# Mutating a minibinder against a DUF2695 protein

The target is a DUF2695 domain-containing protein from Pseudonocardiaceae.

Target sequence: MSQDKARRKQLREAHKAAERDRRIALCPLTEQELADLVADLEAAVELHGCDHSTRFAEVWAAAHGRDWADLDEGLAELGGYCDCEISVNCDPDTVFGR

Starting minibinder: SKKRKIELRRELGKFVEELYLKNPNLRRLASRYFKEDPEAYLSEDFREEFVEFVMERLPEELKEVVDEFFDKPHLRWVFHMYKRHSN

Co-folded model of the target and the binder:
Amino acid sequence: MSQDKARRKQLREAHKAAERDRRIALCPLTEQELADLVADLEAAVELHGCDHSTRFAEVWAAAHGRDWADLDEGLAELGGYCDCEISVNCDPDTVFGR
Amino acid sequence: SKKRKIELRRELGKFVEELYLKNPNLRRLASRYFKEDPEAYLSEDFREEFVEFVMERLPEELKEVVDEFFDKPHLRWVFHMYKRHSN
Repeated sequence: MSQDKARRKQLREAHKAAERDRRIALCPLTEQELADLVADLEAAVELHGCDHSTRFAEVWAAAHGRDWADLDEGLAELGGYCDCEISVNCDPDTVFGR
Repeated sequence: SKKRKIELRRELGKFVEELYLKNPNLRRLASRYFKEDPEAYLSEDFREEFVEFVMERLPEELKEVVDEFFDKPHLRWVFHMYKRHSN
């Protein structure tokens, strides 16, 4: 009985670790770069709304010497397909935490 | 292709937000769940009701990406959309 509970807990922990490793591997930015991006996008979306493009993220990329083509797919794989989705779904605590 | 799929996902997000802004019944559905429980985006009942409402009105070409869009991270986005438009 207690061995079964320990096994189920171990399996849940392994699944959580694997999901975190997958998110980290998909992320095209360091944790600090992602935090900076998300904070900028959150502010821009709050002020201007989101037109469901990545226009603010592309501005951020240019300002930081990054080619948007290098970031686009990884952020989309993490659930960030537009500026507001990046700010919510690609949060550094979500991608690097847990 | 991945590029085409990304474009469809972006179009779906736009459609969902426009539908939300234009449809009081969808706003009431979201309010019923999120007013009582901010973590209701994890609820299968919420997912089923919200997705069904969207699917009934969704252009056929966007159905291809619906399951991925309403995955847990995107249901979290739905909650944040609710918050943005509740004030």

All structures here are predictions, and every effect on binding is computed from them rather than measured.

## 1. Binder positions 73 and 79

The first design mutates proline 73 to aspartate and phenylalanine 79 to leucine, and it underperforms the starting binder in silico. Both sit in helix 5, where Pro73 rests against the target's Asn89 and Phe79 has no consistent target partner. The mutant cannot be placed reliably, so its contacts are unknown. An added negative charge may suit this acidic target poorly, but either mutation could be responsible. Neither is kept.

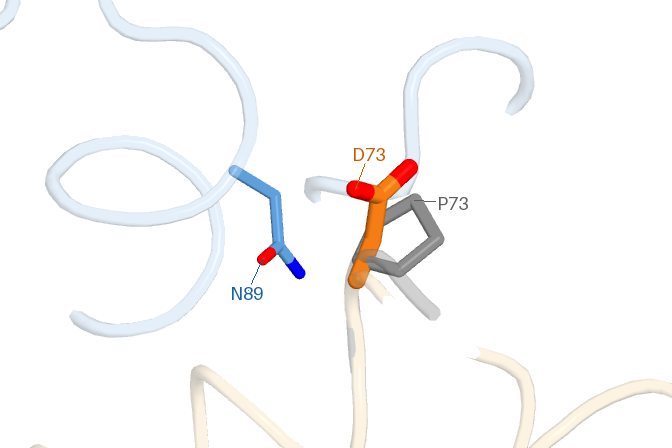
Proline 73 to aspartate near the target's Asn89, with the old side chain gray, the new one orange and the target blue. Only one of the repeated predictions is pictured each time, with dashes for its possible hydrogen bonds; the description keeps to bonds found in a majority of the models.

## 2. Binder positions 9 and 77

Changing arginine 9 to tyrosine and tryptophan 77 to arginine also underperforms the starting binder. Arg9, in helix 1, lies against the target's Tyr81 and hydrogen-bonds to it, while Trp77, in helix 5, covers the target's Cys84 and Glu85. No dependable arrangement emerges for the mutant. A flexible, charged arginine may be a poor substitute for a broad aromatic ring, though the mutations cannot be judged separately. Both are dropped.

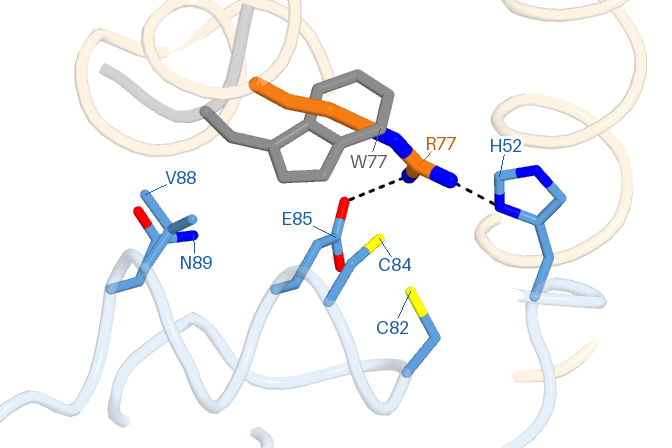
Tryptophan 77 to arginine, with target residues including Cys84, Glu85 and Val88.

## 3. Binder position 6

With isoleucine 6 to arginine, the design outperforms the starting binder in silico. Ile6, in helix 1, makes nonpolar contact with the target's Ala76 and Tyr81. Arginine stays against Tyr81, hydrogen-bonds to its backbone and forms a salt bridge with the target's Asp72. Its long stem and charged tip probably suit a site where a ring lies near an acid.

The binder also shifts. Its Arg9 trades a hydrogen bond to Tyr81 for a salt bridge with the target's Glu85, and its Phe69 meets the target's His52. This becomes the best design so far.

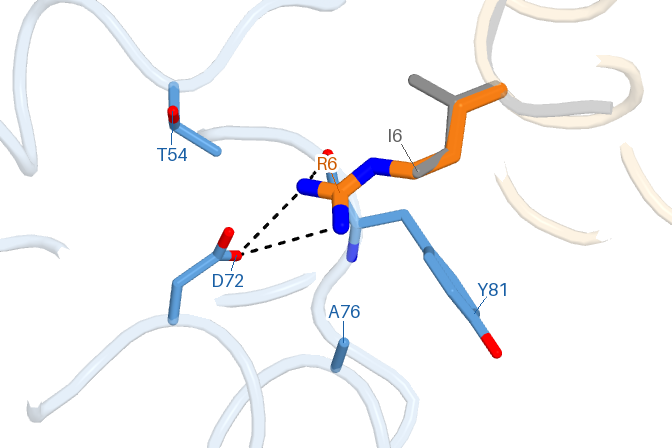
Isoleucine 6 to arginine near the target's Asp72, Ala76 and Tyr81, with the old binder overlaid on the new pose.

## 4. Binder positions 71 and 73

Mutating aspartate 71 to glycine and proline 73 to leucine underperforms the best design so far by a wide margin. Since the shift, Pro73 nestles against the target's Cys84, Glu85 and Val88, while the loop residue Asp71 makes no regular contact. The mutant's placement is uncertain. Adding a glycine and removing a proline could loosen the approach to helix 5. Both mutations are set aside.

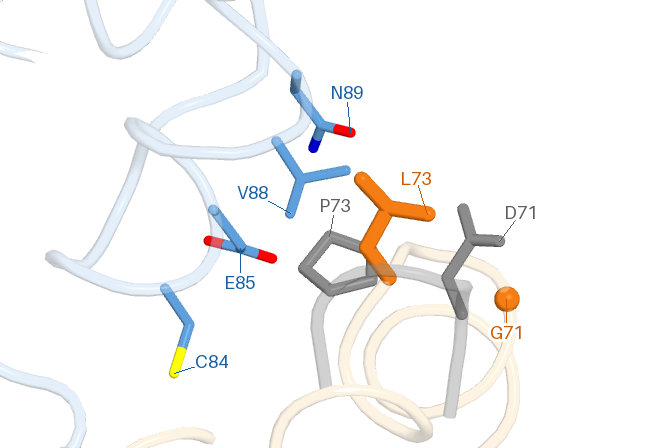
Aspartate 71 to glycine and proline 73 to leucine, overlaid on the earlier pose by the target's Cys84, Glu85, Val88 and Asn89.

## 5. Binder positions 6 and 10

This design takes arginine 6 to aspartate and arginine 10 to glutamate, and it underperforms heavily. Arg6 pairs with the target's Asp72, and Arg10, a helical turn along, leans on the target's His52 and Ser53. With both charges reversed, the prediction settles on no clear complex. Repulsion from the acidic surface is a likely cause, and the arginines stay.

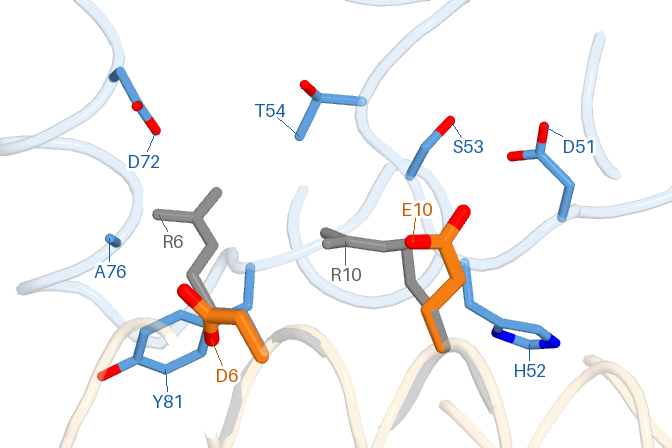
Arginine 6 to aspartate and arginine 10 to glutamate, overlaid on the earlier pose by the target's His52, Ser53, Asp72 and Tyr81.

## 6. Binder positions 10 and 84

Arginine 10 to glycine, paired with arginine 84 to tyrosine, underperforms in silico and is discarded. Glycine removes the side chain that meets the target's His52 and Ser53, and may destabilize helix 1. Arg84, in helix 5, only grazes the target around Val45 and Glu46. Each mutation removes a positive charge, but without a trustworthy model of the new complex, the cause remains open.

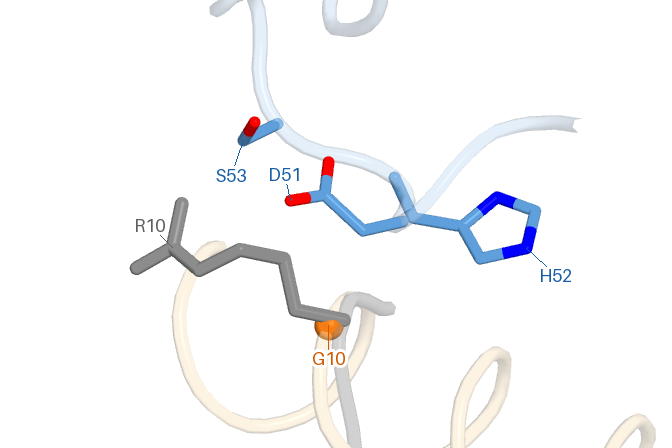
Arginine 10 to glycine, overlaid on the earlier pose by the target's Asp51, His52 and Ser53.

## 7. Binder position 73

On its own, proline 73 to leucine performs about level with the best design so far. Where proline touches the target's Cys84, Glu85 and Val88, leucine lies against Asn89. As the binder moves, its Arg9 and Arg10 regain hydrogen bonds to the target's Tyr81, but the salt bridge to Glu85 goes. These trades appear to cancel, and proline stays. The result suggests that design 4 suffers from its glycine, alone or in combination.

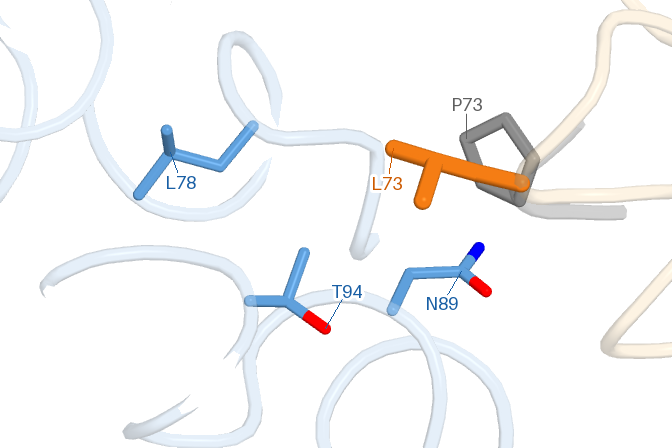
Proline 73 to leucine near the target's Leu78, Asn89 and Thr94, with the old binder overlaid on the new pose.

## 8. Binder position 79

A design with phenylalanine 79 to glutamine underperforms sharply. Phe79 has no lasting contact with the target, yet the mutant has no convincing docked position, so lost contacts do not explain the result. The ring may brace helix 5 within the binder, a job that polar glutamine would do poorly. Phenylalanine is retained.

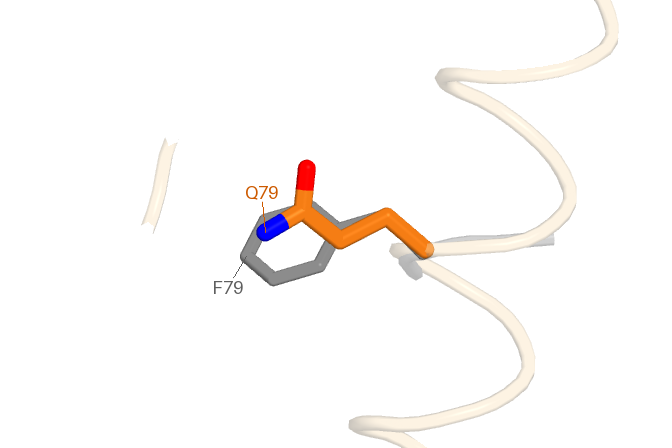
Phenylalanine 79 to glutamine, overlaid on the earlier pose.

## 9. Binder position 40

Changing alanine 40 to glycine greatly underperforms in silico. This loop residue has no regular target partner, and the mutant's placement is unreliable, so the interface offers no explanation. Glycine's extra backbone freedom might unsettle the fold that presents the binding helices. Alanine stays.

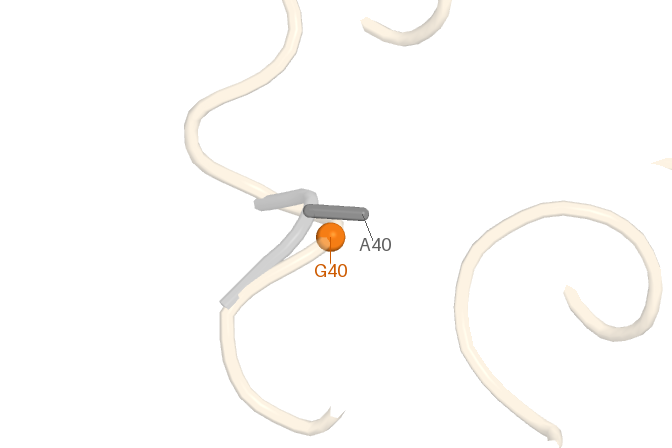
Alanine 40 to glycine, overlaid on the earlier pose.

## 10. Binder positions 9 and 69

Together, arginine 9 to glutamine and phenylalanine 69 to asparagine underperform by a large margin. Arg9 lies along the target's Tyr81 and pairs with its Glu85, while Phe69, in helix 4, touches the target's His52. The new contacts cannot be read with confidence. Both replacements are smaller and polar, so lost packing surface is one plausible cause. Neither carries forward.

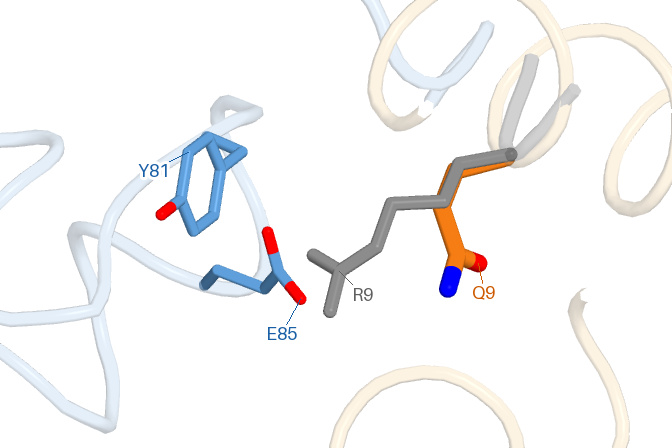
Arginine 9 to glutamine, overlaid on the earlier pose by the target's Tyr81 and Glu85.

## 11. Binder positions 30 and 73

Combining alanine 30 to leucine with proline 73 to leucine far outperforms the best design so far in silico. Position 73 leaves the target's Cys84, Glu85 and Val88 for Asn89, which it touches and hydrogen-bonds through its own backbone. The binder repositions, and its Arg10 gives up the target's His52 and Ser53 for a salt bridge with Asp72 and a hydrogen bond to the Tyr81 backbone.

Because Leu73 alone makes little difference, Leu30 seems decisive, perhaps in partnership with it. Neither alanine nor leucine at this helix 2 position holds a target contact, so the effect is probably indirect, through the binder's internal packing. Both mutations are kept.

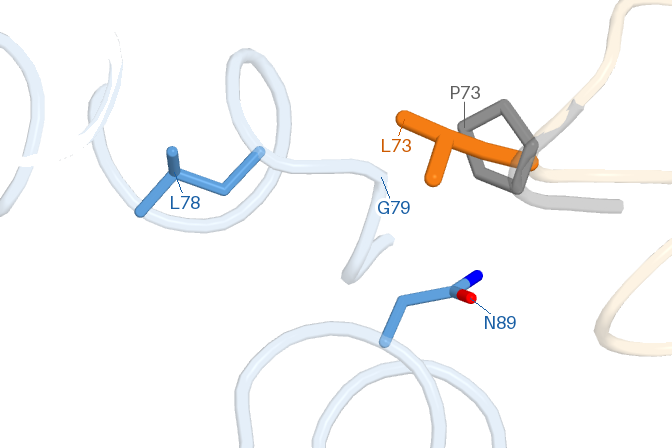
Proline 73 to leucine near the target's Leu78, Gly79 and Asn89, with the old binder overlaid on the new pose.

## 12. Binder positions 9 and 17

With arginine 9 to methionine and glutamate 17 to threonine, the design outperforms the best design so far. Met9 stays against the target's Tyr81 but forfeits the salt bridge to Glu85. Thr17, farther along helix 1, still touches the target's His52 without glutamate's hydrogen bond. Meanwhile, the binder's His74 settles against the target's Gly79 and Tyr81.

Packing may matter more than polar bonds at these positions, and shedding an acid could help against this target. Neither mutation can be credited alone, and both carry forward.

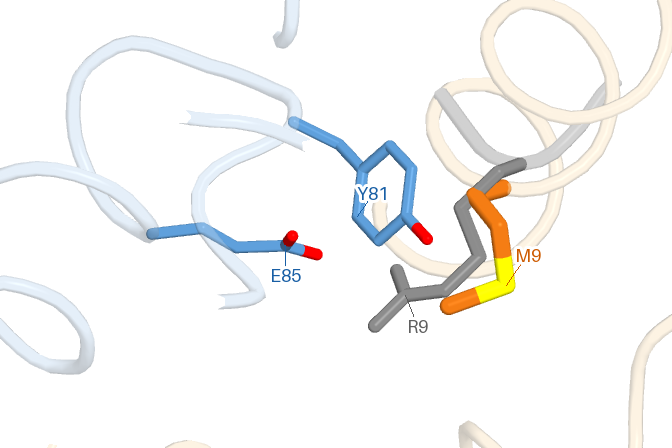
Arginine 9 to methionine beside the target's Tyr81 and Glu85.

## 13. Binder positions 10 and 73

Mutating arginine 10 to glutamate and leucine 73 to asparagine underperforms severely in silico. Arg10 engages the target's Asp72 and Tyr81, and Leu73 rests on the target's Asn89, whereas the mutant finds no well-defined fit. Glutamate would likely repel Asp72, echoing design 5, although losing leucine's nonpolar surface may contribute. Both mutations are dropped.

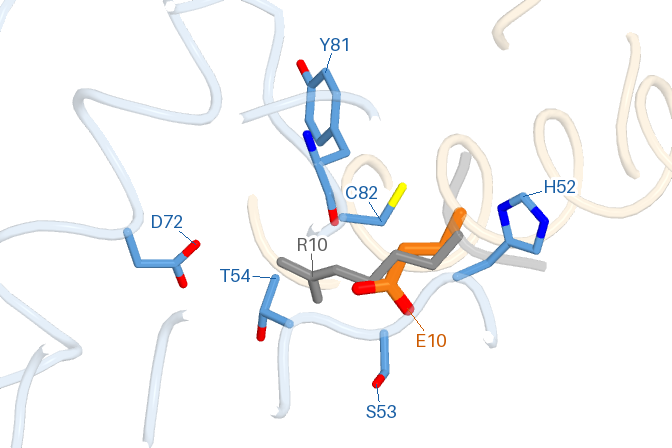
Arginine 10 to glutamate, with target residues including His52, Asp72 and Tyr81.

## 14. Binder position 74

The single mutation histidine 74 to glycine underperforms by a wide margin. His74 fits against the target's Gly79 and Tyr81 and hydrogen-bonds to its Glu85, while glycine maintains no contact. Histidine's flat, polar ring appears well matched to this spot, and glycine may also weaken helix 5. Histidine remains.

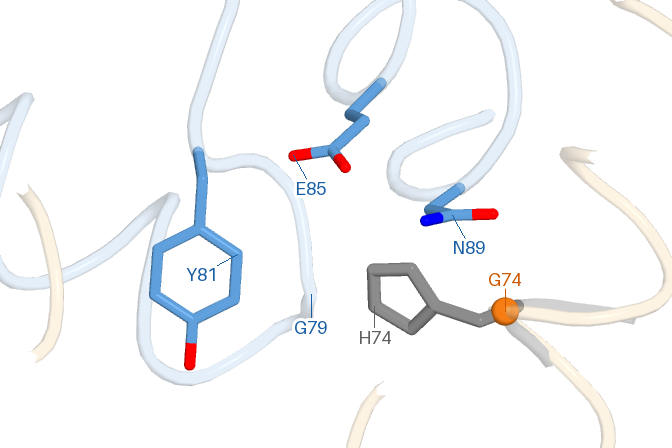
Histidine 74 to glycine near the target's Gly79, Tyr81, Glu85 and Asn89.

## 15. Binder position 9

Taking methionine 9 to tyrosine greatly underperforms the best design so far. Either side chain lies against the target's Tyr81, but the neighbors rearrange. The binder's Glu68, in helix 4, loses its hydrogen bond and packing with Tyr81, while the binder's Phe69 and His74 gain contacts. A bulky, rigid ring may crowd a space that flexible methionine shares with Glu68. Methionine stays.

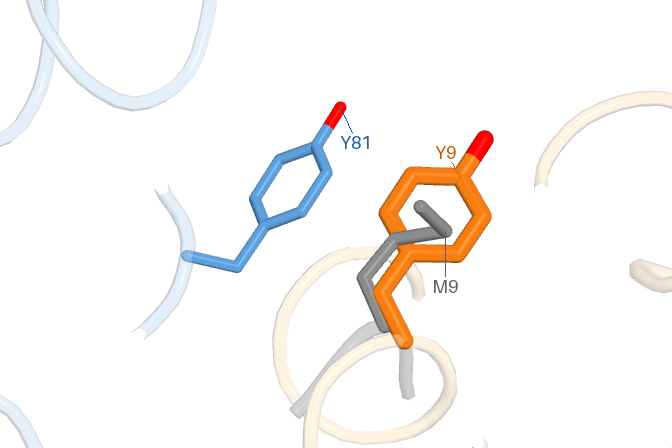
Methionine 9 to tyrosine beside the target's Tyr81.

## 16. Binder positions 6 and 13

This design changes arginine 6 to tyrosine and glycine 13 to valine, and it underperforms in silico. Tyr6 preserves packing with the target's Ala76 and Tyr81, but exchanges the Asp72 salt bridge for a hydrogen bond to Glu77. Val13 presses on the target's His52 and Glu85, which glycine only brushes, while the binder's His74 loses its packing with Gly79 and Tyr81. The gains apparently fail to cover the losses, and neither mutation is kept.

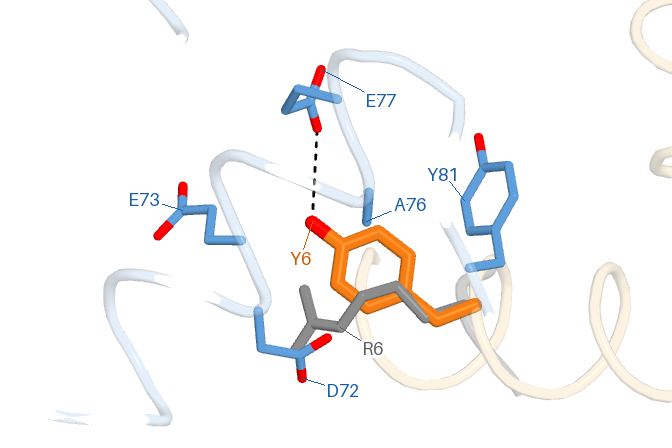
Arginine 6 to tyrosine near the target's Asp72, Ala76, Glu77 and Tyr81.

## 17. Binder positions 74 and 80

Histidine 74 to threonine, alongside histidine 80 to tryptophan, underperforms the best design so far. His80 touches the target's Val88, and the larger tryptophan extends to Val45 and Cys84. The binder's Arg84 also gains a salt bridge with the target's Glu46. Thr74, however, merely skims the target's Asn89, abandoning Gly79, Tyr81 and Glu85. Given design 14, losing His74 is the likelier cause, though tryptophan's own effect is unknown. Both histidines stay.

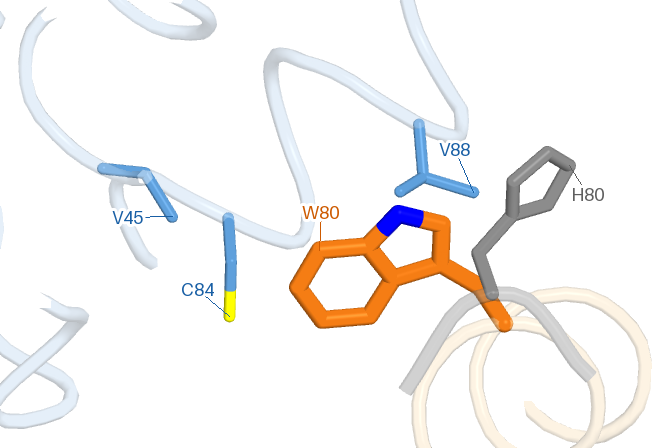
Histidine 80 to tryptophan near the target's Val45, Cys84 and Val88.

## 18. Binder positions 2 and 6

With lysine 2 to arginine and arginine 6 to phenylalanine, the design underperforms heavily in silico. Arg2, early in helix 1, retains lysine's salt bridges to the target's Glu73 and Glu77 and adds packing against Glu73. Phe6 covers the target's Glu73, Ala76 and Tyr81 but cannot pair with Asp72. That missing salt bridge is the leading suspect, although neither mutation is tested alone. Both are discarded.

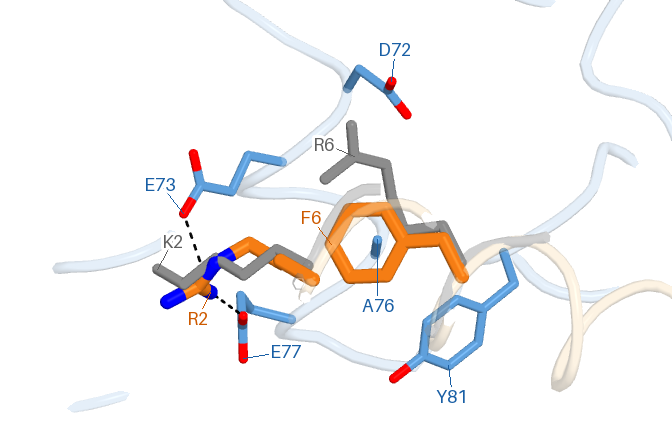
Lysine 2 to arginine and arginine 6 to phenylalanine near the target's Asp72, Glu73, Ala76, Glu77 and Tyr81.

## What this target wants from a binder

Design 12 is the best overall, with a confidently predicted interface, and it far outperforms the starting binder in silico. It carries isoleucine 6 to arginine, arginine 9 to methionine, glutamate 17 to threonine, alanine 30 to leucine and proline 73 to leucine.

Final sequence: SKKRKRELMRELGKFVTELYLKNPNLRRLLSRYFKEDPEAYLSEDFREEFVEFVMERLPEELKEVVDEFFDKLHLRWVFHMYKRHSN

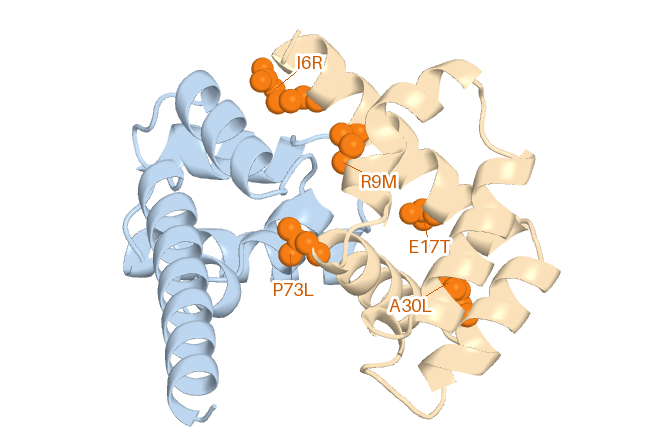
The final complex, with the target pale blue, the binder pale orange and the mutated side chains as orange spheres.

On helix 1, the predictions favor positive charge facing the target's acids: arginines at 6 and 10 for Asp72, and lysine at 2 for Glu73 and Glu77. The target's Tyr81 is the hub, surrounded by the binder's Arg6, Met9, Arg10, Glu68 and His74. Position 9 does better with flexible methionine than with tyrosine, and the binder's Lys14 and Thr17 supply packing against the target's His52.

On helix 5, the predictions favor histidine at 74, which both packs and hydrogen-bonds. Leu73 meets the target's Asn89, while Arg76, Trp77 and His80 gather around the target's Val88, though their individual worth is untested. Away from the interface, the favored residues are Leu30 (tested with Leu73), Ala40 and Phe79, probably because they support the fold.

The predictions argue against acids at binder positions 6 and 10, aromatic replacements for Arg6, tyrosine at 9, small residues at 74 and glycine at loop positions 40 and 71. Several of these warnings rest on paired mutations, and whether any of these designs really binds is unknown.